The target was the C1q domain-containing protein of Scophthalmus maximus.

Target sequence: MERKLEKLEEKLKELEDKMKQSGKGKVAFSVAAEQGGAVGPLSANTTLRFNTEMSNVDNVFNLNTGIFTAPVDGLYYFTFFYRTPANQESMLILYKNGREVLKSSETERYYGGTETAGNAAILKLKADDELYLTLPAGNSIWAAGRQTTFSGFLYDRHSS

Starting minibinder: MEFTEESFEFLAKNFALVYLRTRLSGPSRTVEFAVESDDEEEQEFLEAAKRRAVELGEEVLRRR

In silico complex, binder last:
């Protein structure tokens, strides 16, 4: 398990490096939620806030609101990962302009322990489109150690 | 975007790594990627890359 995960992370880094060189990546962000423990459960759906900025090219991500705003038309790549707390419901939903795009949820828990969850999307956006992660009511995530992250970048600028 | 074998494999491998990270460290989690474009040819290309990524990820998991 750990050896395969380490190899996969190494390959992921290599692929990410190629993507950055290929795109000349002028639009990118990577942020983490590091409140220092569990976030949730809450009584209402809540836009997740991020307080650690690993990158935020052209200030496209607003840390105070938790919202990415596309500065230009184009094809964008988004990923998020989070750590699930033991024995608690754990889900995040990616929204675009108030519409659900995708979620990361569970169907079954192994030993009731913690897991790494996540998902990815490729979306053609127009300038001013907004993307954000929402923590649905009743769900919890673990916000420490850079295990809960949201990242995105422009892959193809103006598909012309 | 250019619809080439290089760009297809690049996108598919990127998705596959996300798939594997989630499946190896979160075996009870579901992973279903989203691809969204208003260009039909681009949408079909991205859907194919998405399917390829799952195939690649499952092949790696099966080799264990």
């Amino acid at each position: 398990m750990e050896r395969k995960l380490e190899k996969l992370e190494e390959k992921l880094k290599e692929l990410e490096d190629k993507m950055k060189q290929s795109g000349k990546g002028k639009v990118a962000f990577s942020v983490a939620a590091e409140q220092g423990g569990a976030v949730g459960p809450l009584s209402a759906n809540t836009t997740l806030r991020f307080n650690t900025e690993m990158s935020n090219v052209d200030n496209v991500f607003n840390l105070n609101t938790g919202i990415f705003t596309a500065p230009v038309d184009g094809l964008y790549y988004f990923t998020f990962f989070y750590r699930t707390p033991a024995n608690q419901e754990s889900m995040l939903i990616l929204y675009k302009n108030g519409r659900e795009v995708l979620k990361s949820s569970e169907t079954e828990r192994y030993y009731g322990g913690t897991e790494t969850a996540g998902n990815a999307a490729i979306l053609k956006l127009k300038a001013d489109d907004e993307l954000y992660l929402t923590l649905p009511a009743g769900n919890s995530i673990w916000a420490a150690g850079r295990q809960t992250t949201f990242s995105g970048f422009l892959y193809d600028r103006h598909s012309s | 975007m250019e619809f080439t074998e290089e760009s297809f494999e690049f996108l598919a491998k990127n998705f596959a790594l996300v798939y594997l990270r989630t499946r190896l460290s979160g075996p009870s989690r579901t992973v279903e990627f989203a691809v969204e474009s208003d260009d039909e040819e681009e949408q079909e290309f991205l859907e194919a890359a998405k399917r390829r990524a799952v195939e690649l990820g499952e092949e790696v998991l099966r080799r264990r």

Every structure here was computed, and each binding outcome comes from assessing those predicted interfaces, not from measurement.

## Mutant 1: E36→K/L46→V

The binder's strand residue E36 formed a salt bridge with target R99 and backbone hydrogen bonds with I122 and K124. L46, in its second helix, rested against target L75 and I122.

When introduced, these mutations severely impaired predicted binding relative to the baseline, the best design so far. No reliable complex emerged. Lysine may have repelled R99, and valine may have fallen short of the hydrophobic patch.

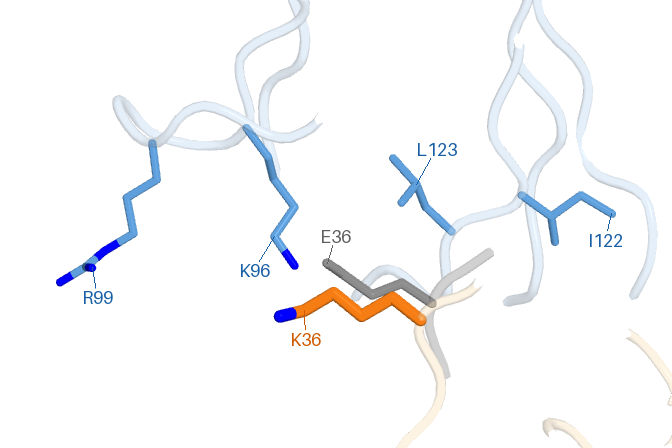
E36→K near target R99, I122 and L123, with the old side chain gray, the new one orange and target residues blue. Here and below, any dashes link polar atoms that lie close in one sampled model; the text follows the consensus of the predictions, so the two can differ.

## Mutant 2: L11→D/E42→D

L11, in the binder's first helix, contacted target I122 and Y155. E42, in the second, lay against target L75, near the like-charged D156.

In summary, the prediction was a major setback, with no dependable binding mode. Burying aspartate against hydrophobic residues was plausibly costly, though shortening E42 could have contributed.

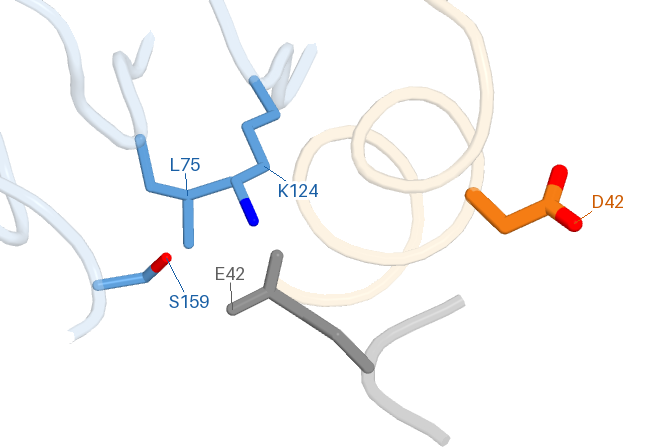
E42→D, superimposed on the baseline pose, near target L75 and K124.

## Mutant 3: V60→T

V60, late in the binder's second helix, had no consistent target contact.

The consequence was essentially preserved binding in the prediction. Threonine only grazed target K4, suggesting that this peripheral position tolerated a similarly sized polar residue. The baseline stayed.

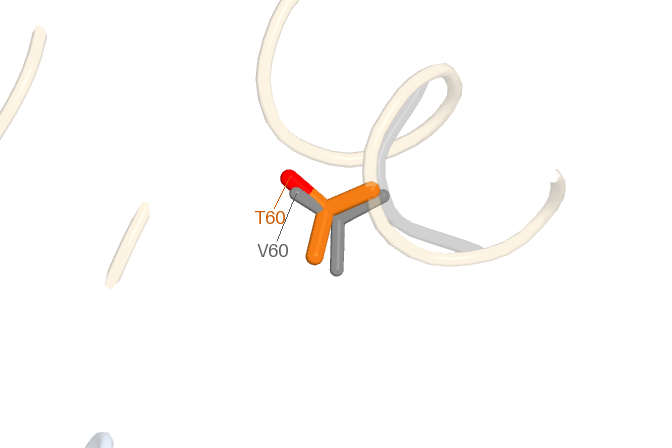
V60→T, with no target residue near enough to show.

## Mutant 4: N14→Y/P27→N

The binder's first-helix N14 touched target L15, M19 and Y77, while loop residue P27 brushed target E115.

With these mutations present, modelled binding appeared greatly diminished. Y14 added target L12 and a hydrogen bond to E16, and N27 bonded to target E108's backbone. But binder F10, L11 and F15 lost hydrophobic contacts. The bulky ring may have displaced the helix, or losing proline may have loosened the loop.

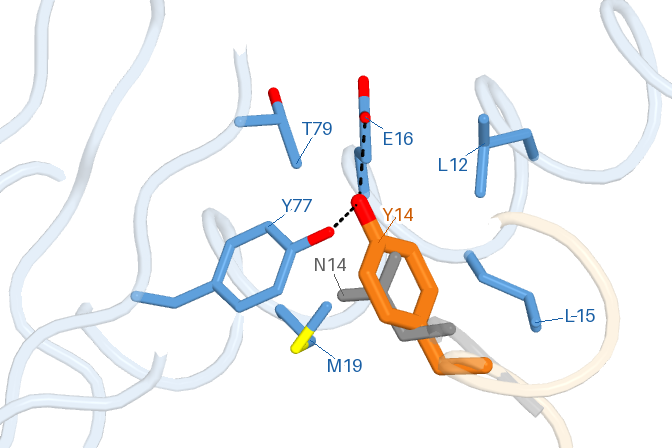
N14→Y among target L12, L15, E16, M19 and Y77.

## Mutant 5: S28→R/S37→D

Let's talk about these binder loop positions. S28 hydrogen-bonded to target T107, E108 and E115, and S37 touched target K124.

The mutations hurt predicted binding. D37 gained a salt bridge to K124, but R28 kept only a backbone bond to T107. Serine's compact network was probably worth more than the new charge pair.

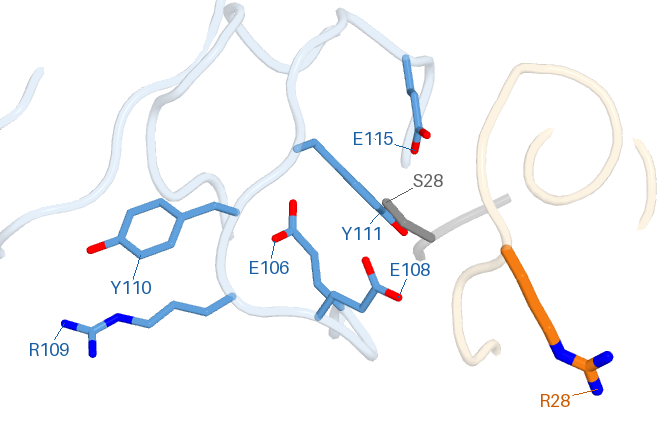
S28→R near target E106, E108 and E115.

## Mutant 6: D38→H/E42→L

The binder's loop residue D38 formed a salt bridge with target K124, and E42 leaned on target L75.

Introducing this pair sharply impaired predicted binding, leaving no credible complex. Histidine removed lysine's negative partner, which may have mattered, but leucine's effect could not be separated.

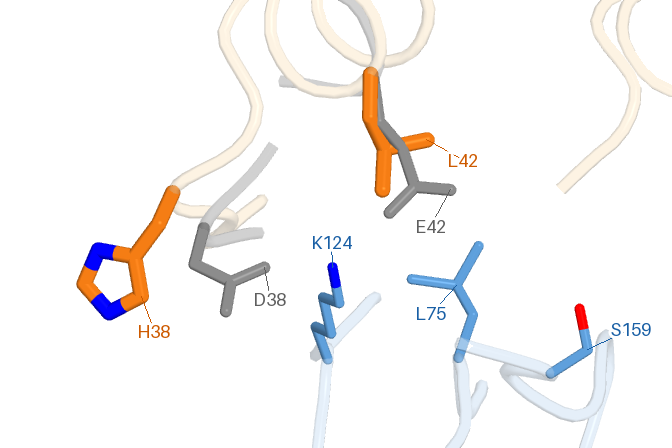
E42→L and D38→H near target L75 and K124.

## Mutant 7: V18→L/P27→N

V18, in the binder's first helix, nestled against target F81, N119 and A120. P27 skimmed target E115.

The computed verdict was a large setback, without a trustworthy pose. Leucine may have overfilled a snug site, although P27→N, shared with mutant 4, was also suspect.

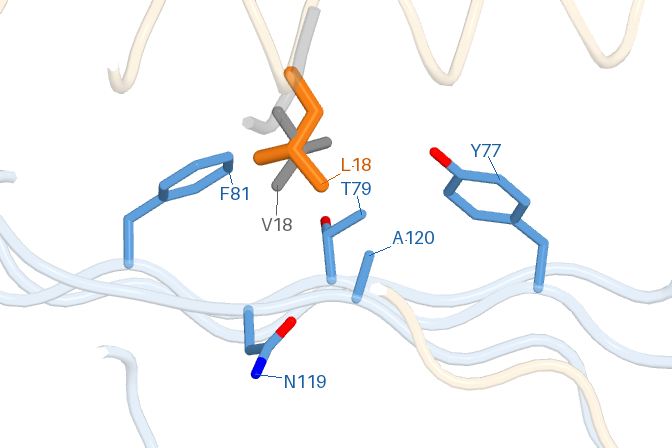
V18→L beside target F81, N119 and A120.

## Mutant 8: D39→Y

The binder's loop residue D39 had only glancing contact with target K124.

The predicted consequence was much weaker binding. Tyrosine settled against K124, while distant binder N14 and L17 lost contacts with target M19, L12 and L15. Removing negative charge near lysine may have hurt, but the local contacts did not explain so large a drop.

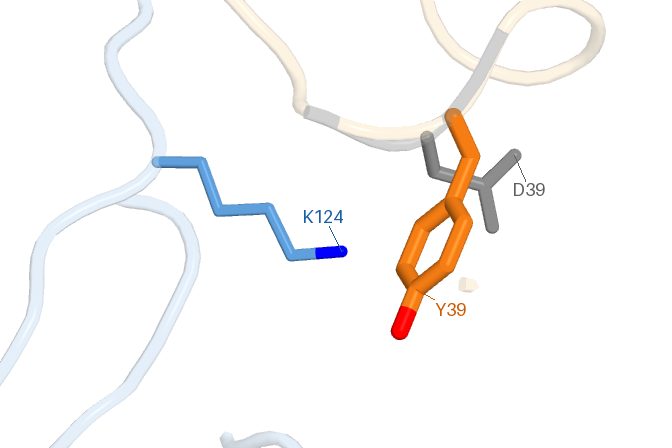
D39→Y beside target K124.

## Mutant 9: E42→Y

Binder E42 sat against target L75, with target D156 nearby.

In the presence of tyrosine, predicted binding appeared drastically diminished, and no convincing complex formed. Removing the apparent charge repulsion was evidently insufficient, and the ring may have been too bulky.

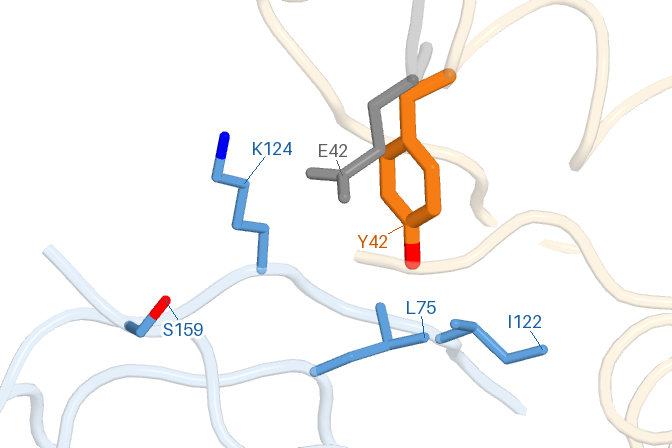
E42→Y near target L75, I122 and K124.

## Mutant 10: T22→V/T30→V

Now to the binder's threonines. First-helix T22 touched target A117, while loop residue T30 hydrogen-bonded to target S105's backbone and contacted T107.

These mutations helped predicted binding and became the new baseline. V22 reached target F81 and G118 as well as A117. V30 kept the backbone pairing and lay along target S105, E106 and T107. Swapping hydroxyl for methyl probably improved packing without adding much bulk, though neither mutation was tested alone.

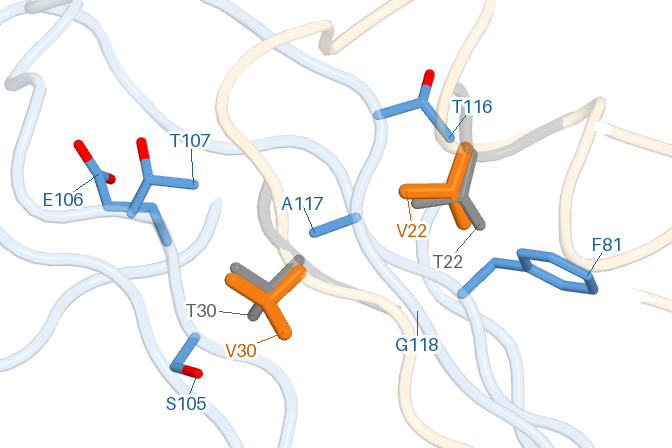
T30→V and T22→V near target F81, S105, T107 and A117.

## Mutant 11: A34→V

The binder's strand residue A34 touched target L102 and paired its backbone with A120 and I122.

Once introduced, valine had no clear effect on predicted binding, and was not kept. It preserved the pairing and added target V101, while binder V18 lost target N119. Either small side chain apparently fitted.

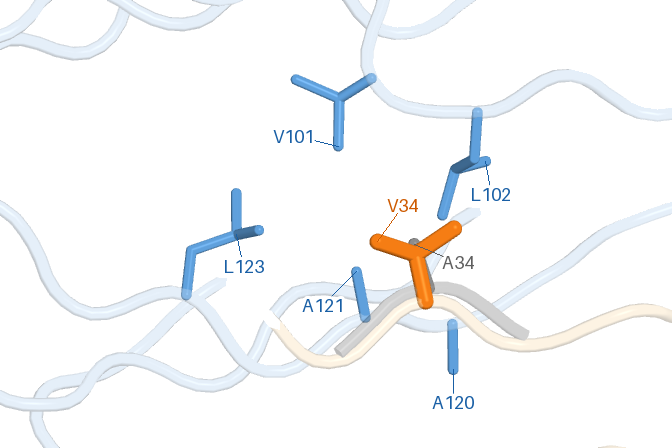
A34→V near target V101, L102 and A120.

## Mutant 12: E32→N/E42→M

The binder's loop residue E32 hydrogen-bonded through its backbone to target N119, and E42 contacted target L75.

Overall, this was a predicted setback. Both contacts survived, though binder S28 lost its backbone pairing with target T107. The cause was unclear, but every mutant replacing E42 had fared worse, hinting that glutamate's length and charge together mattered.

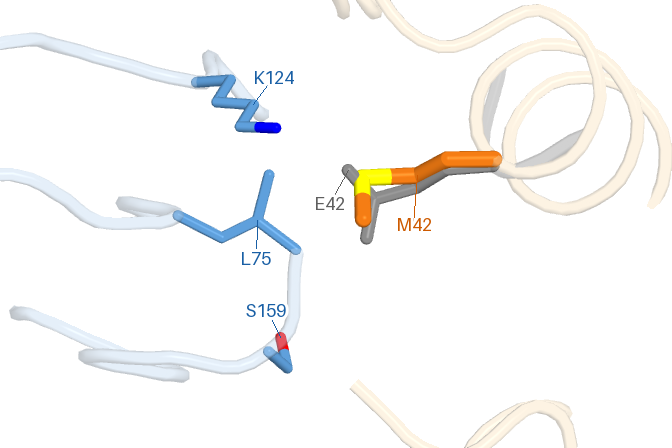
E42→M near target L75 and K124.

## Mutant 13: V31→L/F33→I

In the binder's loop, V31 lightly touched target G118 and N119, and F33 rested on target A120.

The consequence was greatly weakened binding in the model. L31 met N119 and I33 retained A120, but binder F15, V18 and V22 lost contacts along that target strand. Reshaping the loop may have unseated the neighbouring helix.

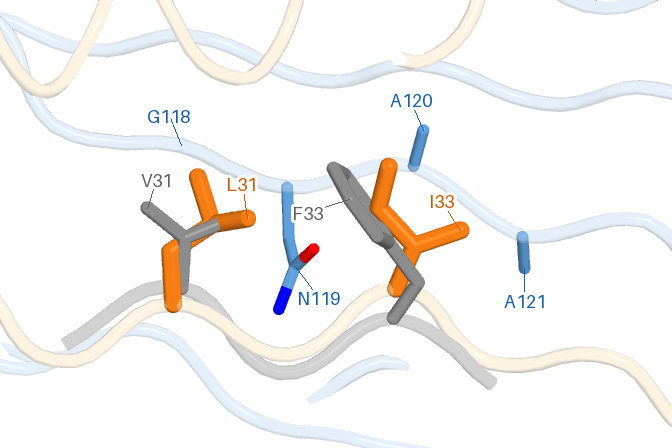
F33→I and V31→L beside target G118, N119, A120 and A121.

## Mutant 14: A49→V

A49, in the binder's second helix, made no lasting target contact.

With valine present, predicted binding appeared enhanced, and this became the baseline. V49 only brushed target I122, and hydrogen bonds elsewhere disappeared, so contacts hardly explained the gain. Valine may have filled space within the binder.

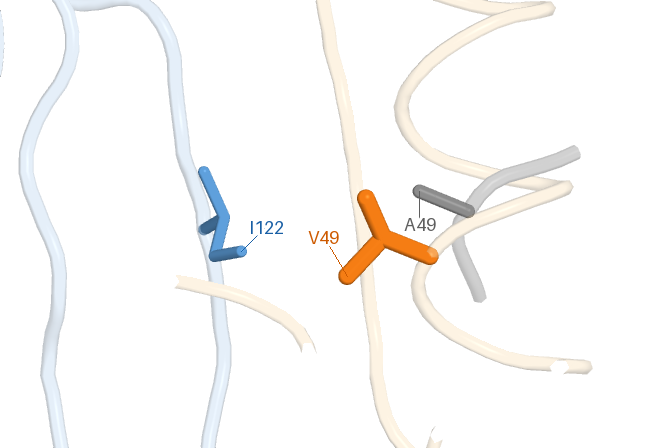
A49→V near target I122.

## Mutant 15: S7→R/L20→V

Let's consider the binder's first helix, where S7 touched target Y155 and L20 met target L8.

The pair badly hurt predicted binding, and no pose could be trusted. Arginine may have crowded Y155, or valine, a poorer helix former, may have lost leucine's reach.

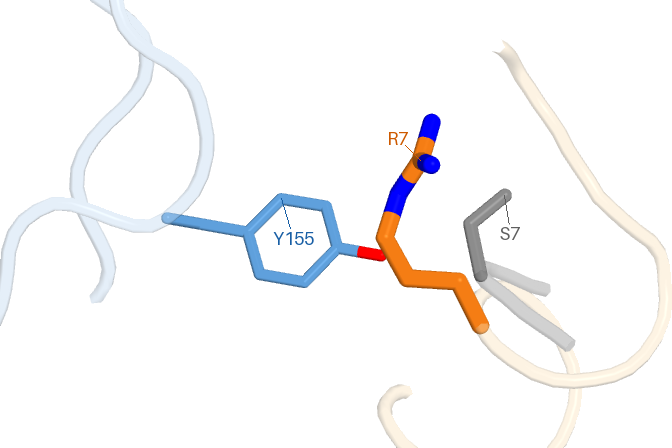
S7→R, overlaid on the baseline pose, beside target Y155.

## Mutant 16: R29→Q/L46→D

The binder's loop residue R29 formed salt bridges with target E106 and E115 and hydrogen bonds with Y82 and S90. Binder L46 covered target L75 and I122.

Together, these mutations strongly impaired predicted binding. Q29 managed only a hydrogen bond to E115 and contact with A117. D46 found a salt bridge to target R157 but lost L75. Dismantling arginine's network and charging a hydrophobic patch were both plausible causes.

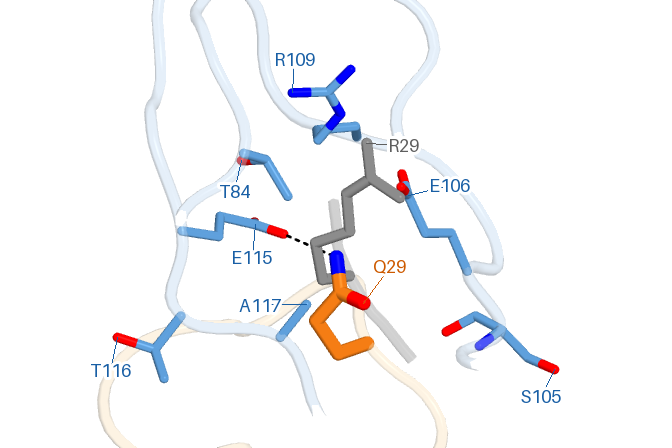
R29→Q near target E106, E115 and A117.

## Mutant 17: V18→G

Binder V18 filled the space beside target F81, N119 and A120.

In sum, the prediction was a severe setback. Glycine scarcely reached F81, probably leaving a cavity and destabilizing the helix. Alongside mutant 7, this suggested a preference for valine's size.

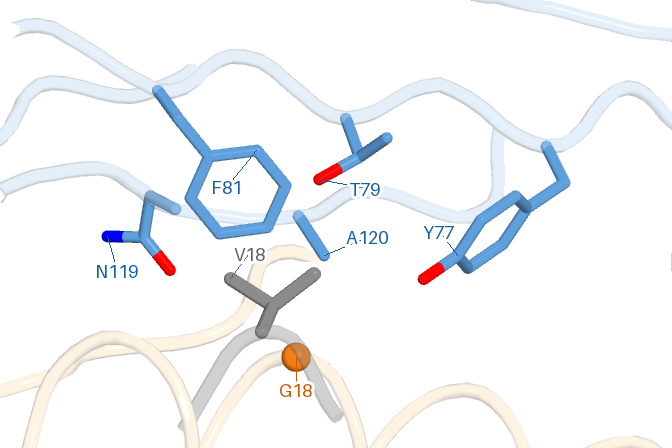
V18→G beside target F81, N119 and A120.

## What this target wanted

The best design was mutant 14, carrying T22→V/T30→V/A49→V. Its predicted binding was far better than the start's, with a confidently modelled interface.

Final sequence: MEFTEESFEFLAKNFALVYLRVRLSGPSRVVEFAVESDDEEEQEFLEAVKRRAVELGEEVLRRR

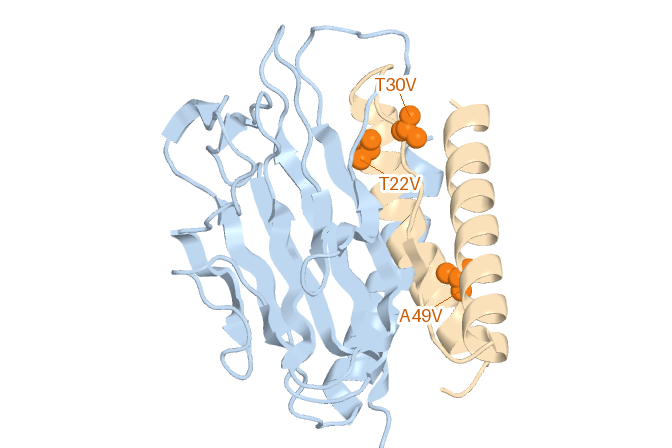
The final complex, with the target pale blue, the binder pale orange and the mutated side chains as orange spheres.

The predictions favored a hydrophobic first helix, with binder F10, L11, F15 and V18 covering target Y155, I122, Y77 and F81, supported by L46 against target L75. Valine suited binder positions 18 and 49, and 22 and 30 as a pair. Position 34 accepted alanine or valine while its backbone paired with the target strand.

Around that core, the models favored complementary polar residues: binder S28 and R29 facing target E115 and E106, and binder E36 and D38 facing target R99 and K124. They also favored retaining D39 and E42.

They disfavored glycine at binder position 18 and tyrosine at 39 or 42. Paired mutations further cautioned against aspartate at 11 or 46, bulk at 7, 14 or 28, and altering P27, V31 or F33. New contacts often failed to improve predicted binding when established ones were lost.